# A nanobody interface on a clostridial S4 domain protein

The surface covered by the binder was a patch of strands and loops, mixing hydrophobic side chains, charges and exposed backbone, on an RNA-binding S4 domain-containing protein from Clostridia. None of these nanobodies was made or assayed, and all structures and binding effects are computed.

Target sequence: MTHEVSVRPPFIRLDALLKLCNLVQSGGEAKTLIQEGQVCLNGAICTERSKKIREGDVVILGDELIRVSFHEAE

Starting nanobody: QVQLQESGGGLVQAGGSLRLSCVASGRITDSIIMVWFRQAPGKERKFVAAIRAGGTDYAESVKGRFTISRDNAKNTVHLQMNSLKPEDTAVYYCHSYHTRTRAQYWGKGTQVTVSS

Co-folded model of the target and the binder:
């Protein structure tokens, strides 16, 4: 499944992104998945839950593909 | 263990076309996502396109100009690049990701240079 997510700039944390996509139920679940090496960022395993994700990045978890776009807050 | 080899890069004038190929040493199954990335000099590697059983995905900067496809009989993924621009100049990398095992492999890259 592809998730194209609109978020506020300048970035979203990797753990927050997984929660926003409903791929995890909590920050603790996100932390576990990320630190266990289940998340691929731009073709490399990423174990940093606080990694900043920006437009142009691709995140893969299992068969889920996630990309972000930014919207301006008023 | 999967090995990936890209080919088809080269020098082309703006407005031209190139077709990249990535040959995998193993079968490209429904559990594999094939991805093209590119890296311009001095810049971070960026997503270009992906193909998987569920379909294709493209970076916004290439939509309508690039097409990713696969030939499962030849274990090959292609990137057809049309209407090339100087900003498309980069090393293009083929990447495979197995959705169940999380095995990942990279090709060595192929240079694409678009002159104005």
């Amino acid at each position: 499944m592809t998730h194209e997510v609109s978020v506020r700039p300048p970035f979203i944390r990797l753990d927050a992104l997984l929660k926003l996509c409903n791929l995890v139920q909590s920050g603790g679940e996100a932390k576990t998945l990320i630190q266990e090496g289940q998340v691929c960022l731009n073709g490399a395993i990423c174990t940093e839950r606080s990694k900043k994700i920006r437009e142009g990045d691709v995140v893969i978890l299992g068969d889920e593909l996630i990309r972000v776009s930014f919207h301006e807050a008023e | 263990q999967v090995q990936l080899q890209e080919s088809g890069g080269g020098l082309v004038q703006a407005g031209g076309s190139l077709r990249l190929s990535c040959v995998a040493s193993g079968r490209i199954t429904d559990s594999i996502i094939m991805v093209w990335f590119r890296q311009a000099p001095g810049k971070e590697r960026k997503f270009v396109a992906a193909i998987r059983a569920g379909g294709t995905d493209y970076a916004e900067s290439v939509k309508g100009r690039f097409t990713i496809s696969r030939d499962n009989a030849k274990n090959t993924v292609h990137l057809q690049m049309n209407s090339l621009k100087p900003e498309d100049t980069a090393v293009y990398y083929c990447h495979s990701y197995h959705t169940r095992t999380r095995a990942q492999y990279w090709g060595k890259g192929t240079q694409v240079t678009v002159s104005s």

Numbering runs sequentially along each chain rather than following an antibody scheme. Residues belong to the binder unless labelled as the target's. Each candidate was built from the running best and compared with it.

## The CDR loops around target I60 and T2

The first candidate carried G54->S/Y97->L. G54 in CDR2 had no stable contact, while Y97 in CDR3 lay against target C40 and I60. It was a better predicted binder and became the running best. L97 kept those contacts, S54 grazed target D63, and R52 gained a salt bridge to that aspartate. Leucine plausibly suits this nonpolar spot, but neither swap was tested alone.

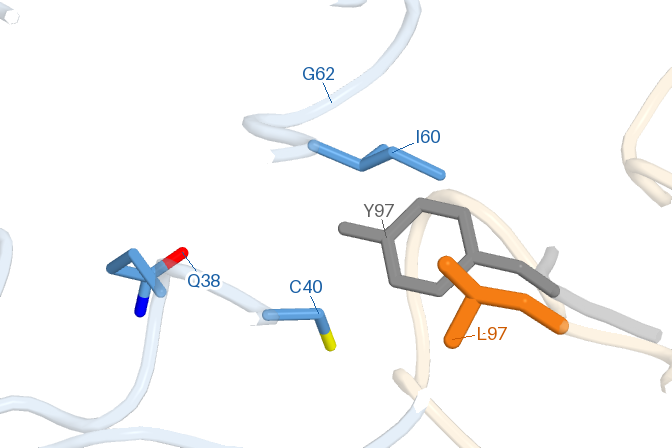
Y97->L beside target Q38, C40, I60 and G62, with the old side chain gray, the new one orange and target residues blue. Only one of the repeated predictions is pictured each time, with dashes for its possible hydrogen bonds; the text goes by what most predictions agree on, which may be fewer bonds.

D57->L/Y58->H altered CDR2, where D57 hydrogen-bonded to target T2 and touched target L65, and the Y58 backbone bonded to target R67. Predicted affinity decreased, and the pair was dropped. No reliable binding mode emerged. Leucine cannot make aspartate's hydrogen bond, which may have contributed.

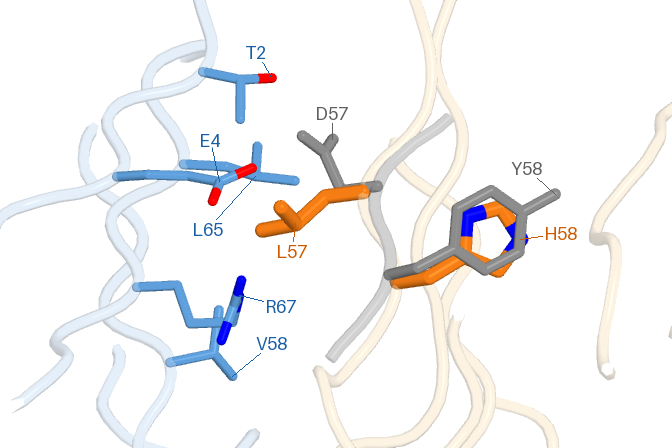
D57->L/Y58->H with target T2, E4, V58, L65 and R67.

I33->Y replaced a CDR1 residue resting on target I60. This candidate greatly underperformed in silico and was discarded. Its placement on the target was uncertain, suggesting that the larger ring was not accommodated in this design.

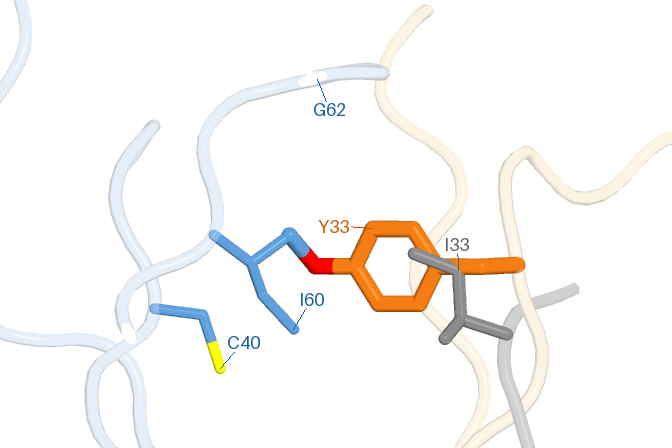
I33->Y with target C40, I60 and G62.

S54->N/D57->E lengthened the serine near target D63 and the aspartate bonded to target T2. The pair was predicted to be very harmful and was rejected. The complex could not be modelled reliably. Glutamate keeps the charge, so reach may matter at position 57, although N54 could equally have been responsible.

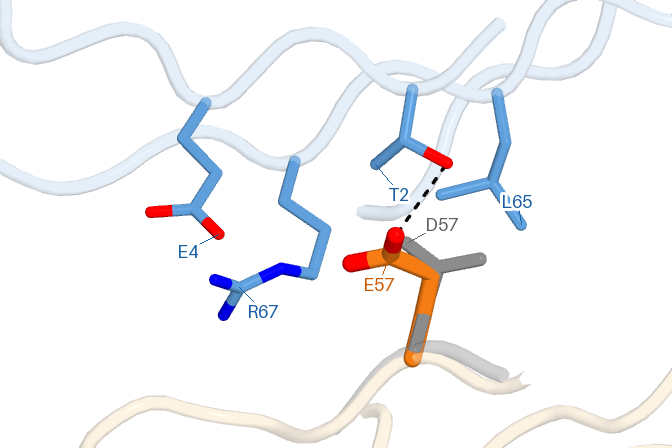
D57->E with target T2, E4, L65 and R67.

## CDR3 along the target loops

In A103->P/Q104->N, the alanine had no lasting contact and the glutamine hydrogen-bonded to the backbone of target A44. The result was a much poorer predicted binder, also set aside, with no trustworthy docked structure. Proline may have constrained the loop, or the shorter amide may have fallen short of its partner.

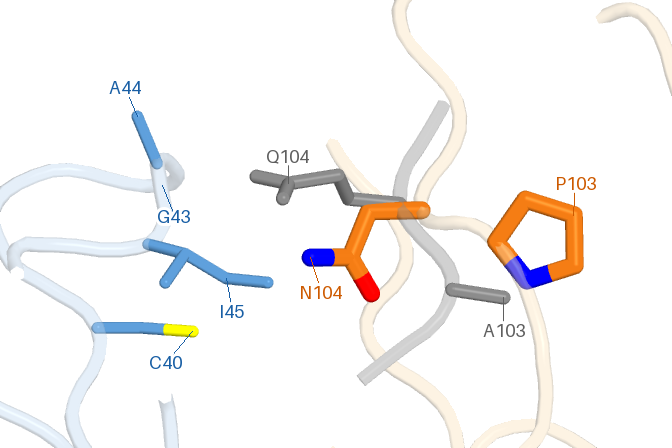
Q104->N and A103->P, laid onto the earlier design's pose, with target C40, G43, A44 and I45.

T99->V removed the hydroxyl from a residue touching target G62. The swap was predicted to be harmless but offered no gain and was not kept. V99 contacted target G62 and D63, while R102 left target Q38 to bond with the backbone of target I60 and G62. These changes may have offset each other.

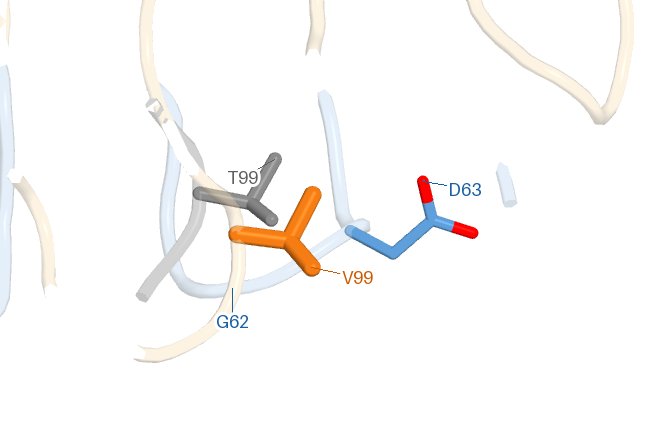
T99->V with target G62 and D63.

Q104->M exchanged the amide bonded to the target A44 backbone for a nonpolar chain of similar length. Predicted affinity increased, making this the running best. M104 settled against target A44 and I45, and E60 no longer lay near the like-charged target E4. Hydrophobic contact was apparently worth more here than the hydrogen bond.

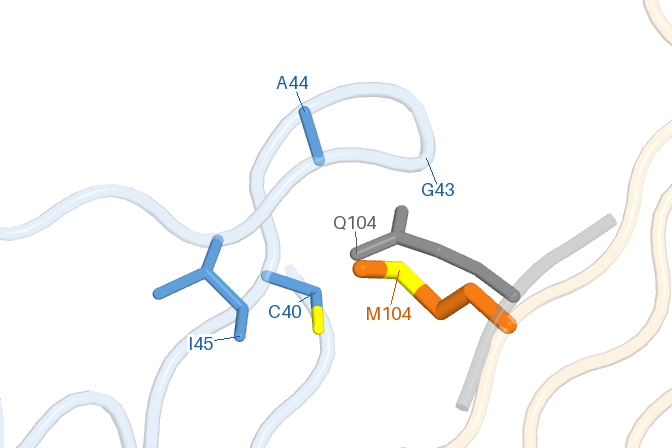
Q104->M with target C40, G43, A44 and I45.

G55->S/L97->H combined a CDR2 position lacking stable contacts with the leucine on target C40 and I60. It outperformed the running best in silico and replaced it. H97 retained both partners, and S55 still had none. Framework K46 and F47 engaged target G56, the latter through a backbone hydrogen bond, while R52 lost its bonds to target M1 and T2. A subtle reseating may explain the gain, which cannot be assigned to either swap.

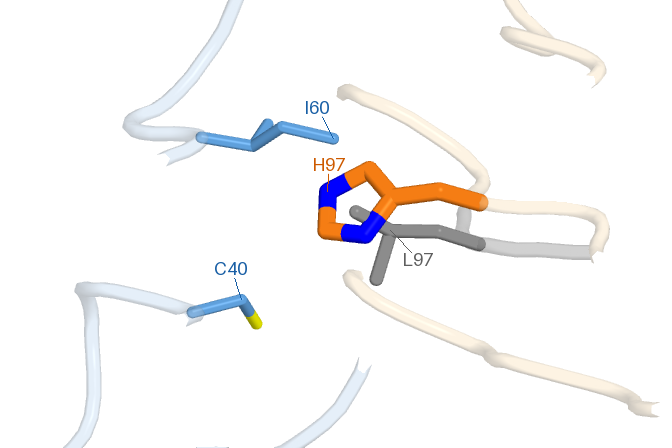
L97->H with target C40 and I60.

R102->N shortened and neutralized a side chain lying on target Q38. Predicted affinity was essentially unchanged, so arginine stayed. N102 only brushed target G37, Q38 and C40, implying that the arginine contact contributed little.

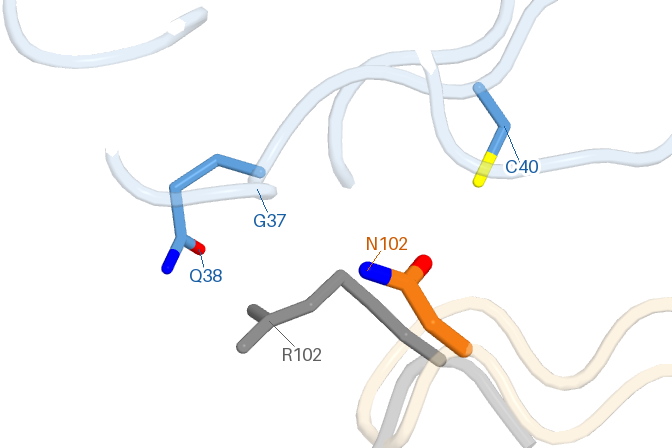
R102->N with target G37, Q38 and C40.

## The loops around target D63, L65 and R67

A59->D/T99->S changed a CDR2 alanine at the edge of target R67 and the threonine now hydrogen-bonded to target D63. Predicted affinity decreased sharply, and neither swap was retained. S99 preserved the bond, D59 made only glancing contact with target G56 and R67, and R52 lost its salt bridge. The added acid may have been poorly placed, but the contacts do not establish the cause.

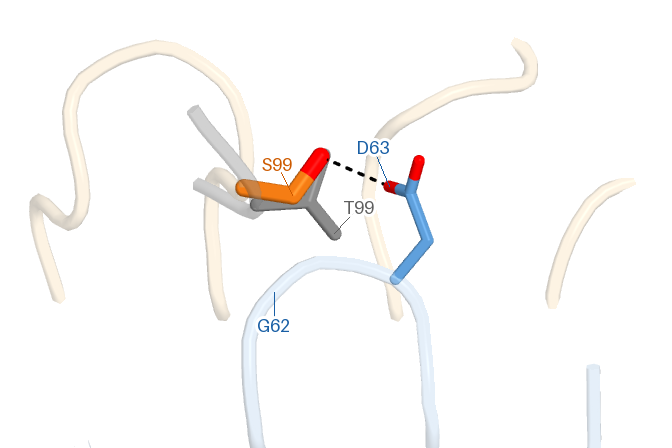
T99->S with target G62 and D63.

A50->L/M104->L involved a CDR2 alanine skimming target L65 and the methionine, by then spanning target C40, G43, A44 and I45. This was a far poorer predicted binder and went no further. L50 pressed on target L65, L104 reached only target C40 and A44, and framework contacts with target G56 and V58 were lost. Bulk at 50 or branching at 104 may have unseated the framework.

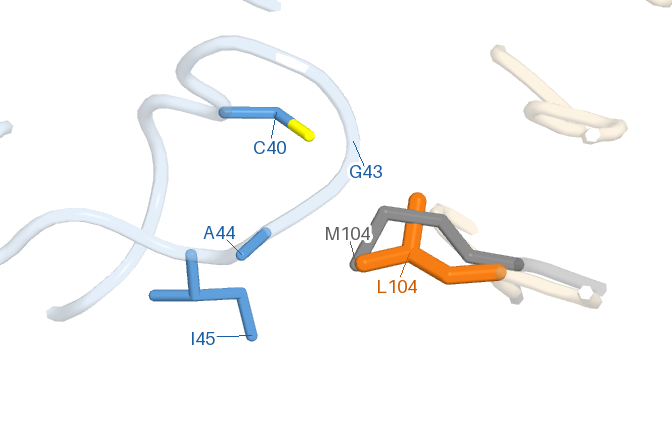
M104->L with target C40, G43, A44 and I45.

R52->K changed the CDR2 residue salt-bridged to target D63. It performed about equally in silico and was not adopted. Lysine formed the same bridge, so either positive group seemed adequate.

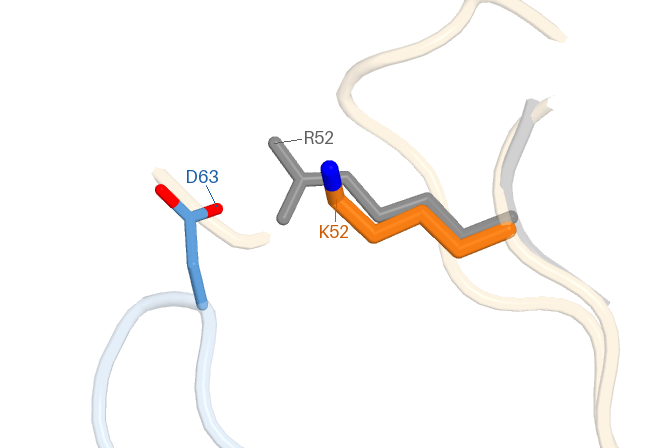
R52->K with target D63.

I33->L moved the branch point of the side chain on target I60. The swap was predicted to be harmful, and isoleucine remained. L33 touched target I60, D63 and L65, but the binder shifted and lost framework contacts with target G56 and V58. The local gain probably cost a better overall fit.

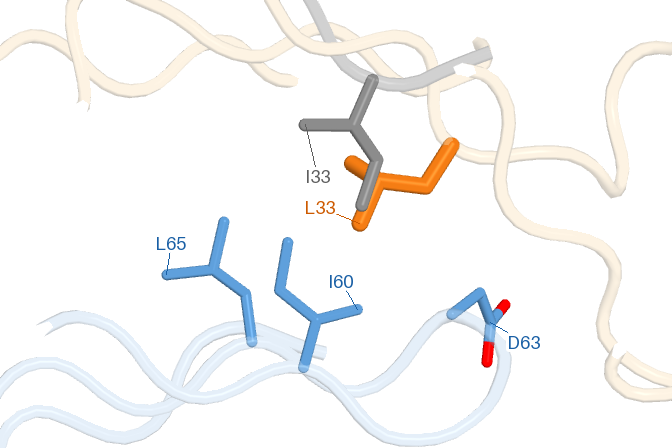
I33->L with target I60, D63 and L65.

I33->V/S55->T trimmed that same isoleucine and enlarged a serine with no steady partner. The candidate underperformed badly in silico and was abandoned. V33 lost target I60 and scarcely reached target L65, T55 grazed target T2, and K46 left target G56. Valine was plausibly too short, though its effect was not isolated.

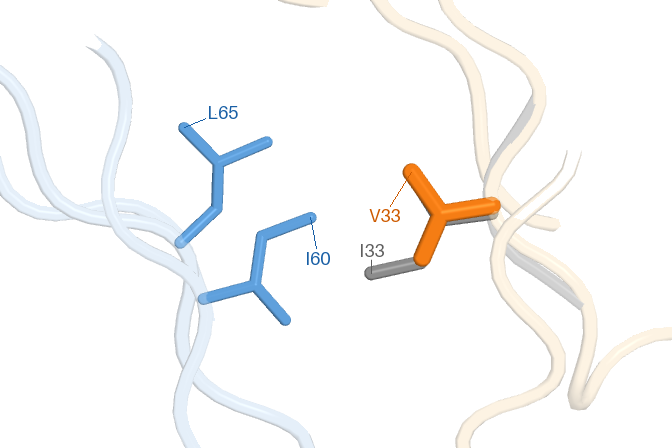
I33->V with target I60 and L65.

Y58->K altered the residue whose backbone bonded to target R67. It was predicted to be neutral, and tyrosine was kept. The bond persisted, as expected for an interaction that does not use the side chain.

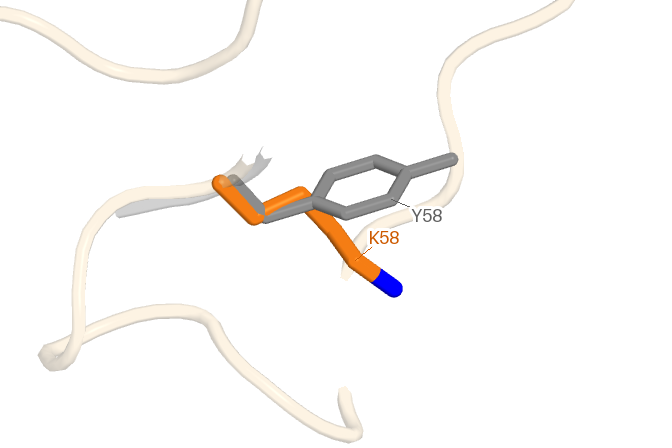
Y58->K, with no target residue close enough to be drawn.

## CDR1 and CDR3 around target I60

I33->Y was tried again at the target I60 contact, now alongside S55, H97 and M104. Predicted affinity increased, and this became the running best. Y33 covered target I60 and L65 and hydrogen-bonded to the target D63 backbone, although R52 lost its salt bridge. Since the same swap had been strongly unfavorable earlier, the intervening changes presumably let the ring fit.

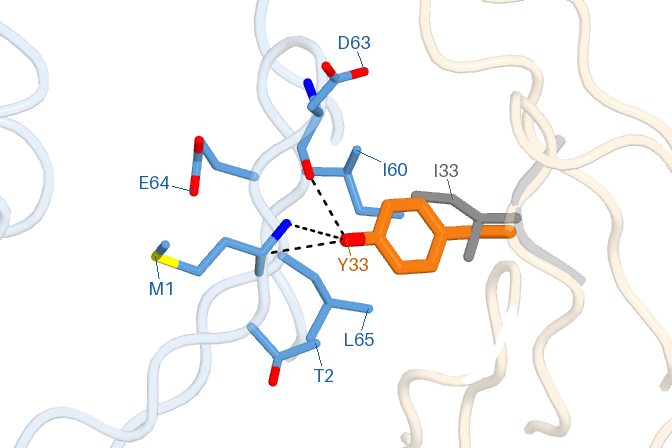
I33->Y with target M1, T2, I60, D63, E64 and L65.

H97->W/T99->Q enlarged the histidine on target C40 and I60 and the threonine on target G62 and D63. The combination was predicted to be highly harmful and was rejected. W97 additionally reached target Q38 and I45, and Q99 bonded to target Q38 and the target G62 backbone. However, Y33 and F47 lost their bonds to the target backbone, suggesting that the extra bulk disturbed the wider interface.

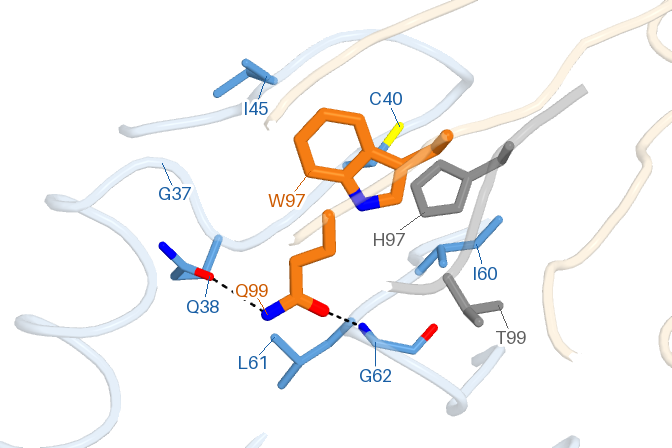
H97->W and T99->Q with target G37, Q38, C40, I45, I60, L61 and G62.

Y33->R replaced the ring lying across target I60 and L65 and bonded to target D63. It was a much poorer predicted binder, so tyrosine stayed. R33 kept the backbone bond and the target L65 contact but lost target I60, pointing to the value of covering that hydrophobic residue.

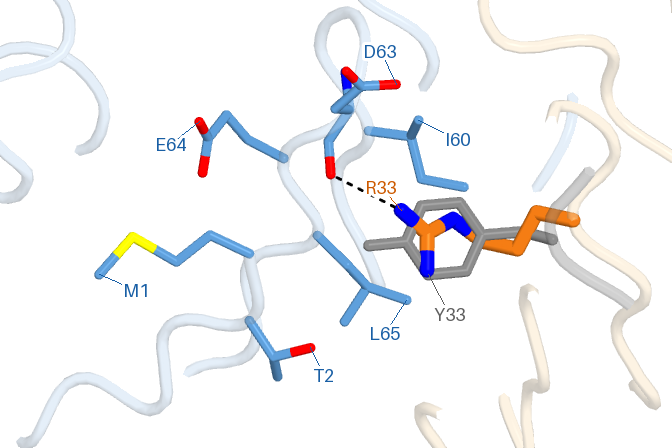
Y33->R with target M1, T2, I60, D63, E64 and L65.

## The whole interface

The best design overall carried I33->Y/G54->S/G55->S/Y97->H/Q104->M. It was a far better predicted binder than the starting nanobody, with a confidently modelled interface.

Final nanobody: QVQLQESGGGLVQAGGSLRLSCVASGRITDSIYMVWFRQAPGKERKFVAAIRASSTDYAESVKGRFTISRDNAKNTVHLQMNSLKPEDTAVYYCHSHHTRTRAMYWGKGTQVTVSS

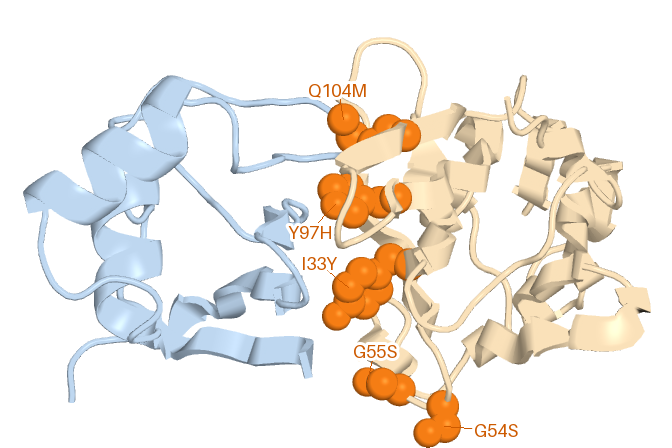
The final complex, with the target pale blue, the binder pale orange and side chains that differ from the start as orange spheres.

The predictions favor covering target I60 from two positions: tyrosine at 33, given suitable surrounding residues, and a moderately sized side chain such as histidine at 97, which also meets target C40. At 104 they favor a flexible, nonpolar methionine along target C40, G43 and A44. Framework F37, K46 and F47 rest on target N42, G56 and V58, while the polar D57 meets target T2 and R67, and T99 bonds to target D63. Positions 52, 58 and 102 tolerated the single swaps tried.

The predictions argue against losing the target I60 contact at 33 and against swaps that loosen the framework from target G56. Less certainly, because these swaps came in pairs, they disfavor replacing D57, introducing acid at 59 or proline at 103, and adding bulk at 50, 97 or 99.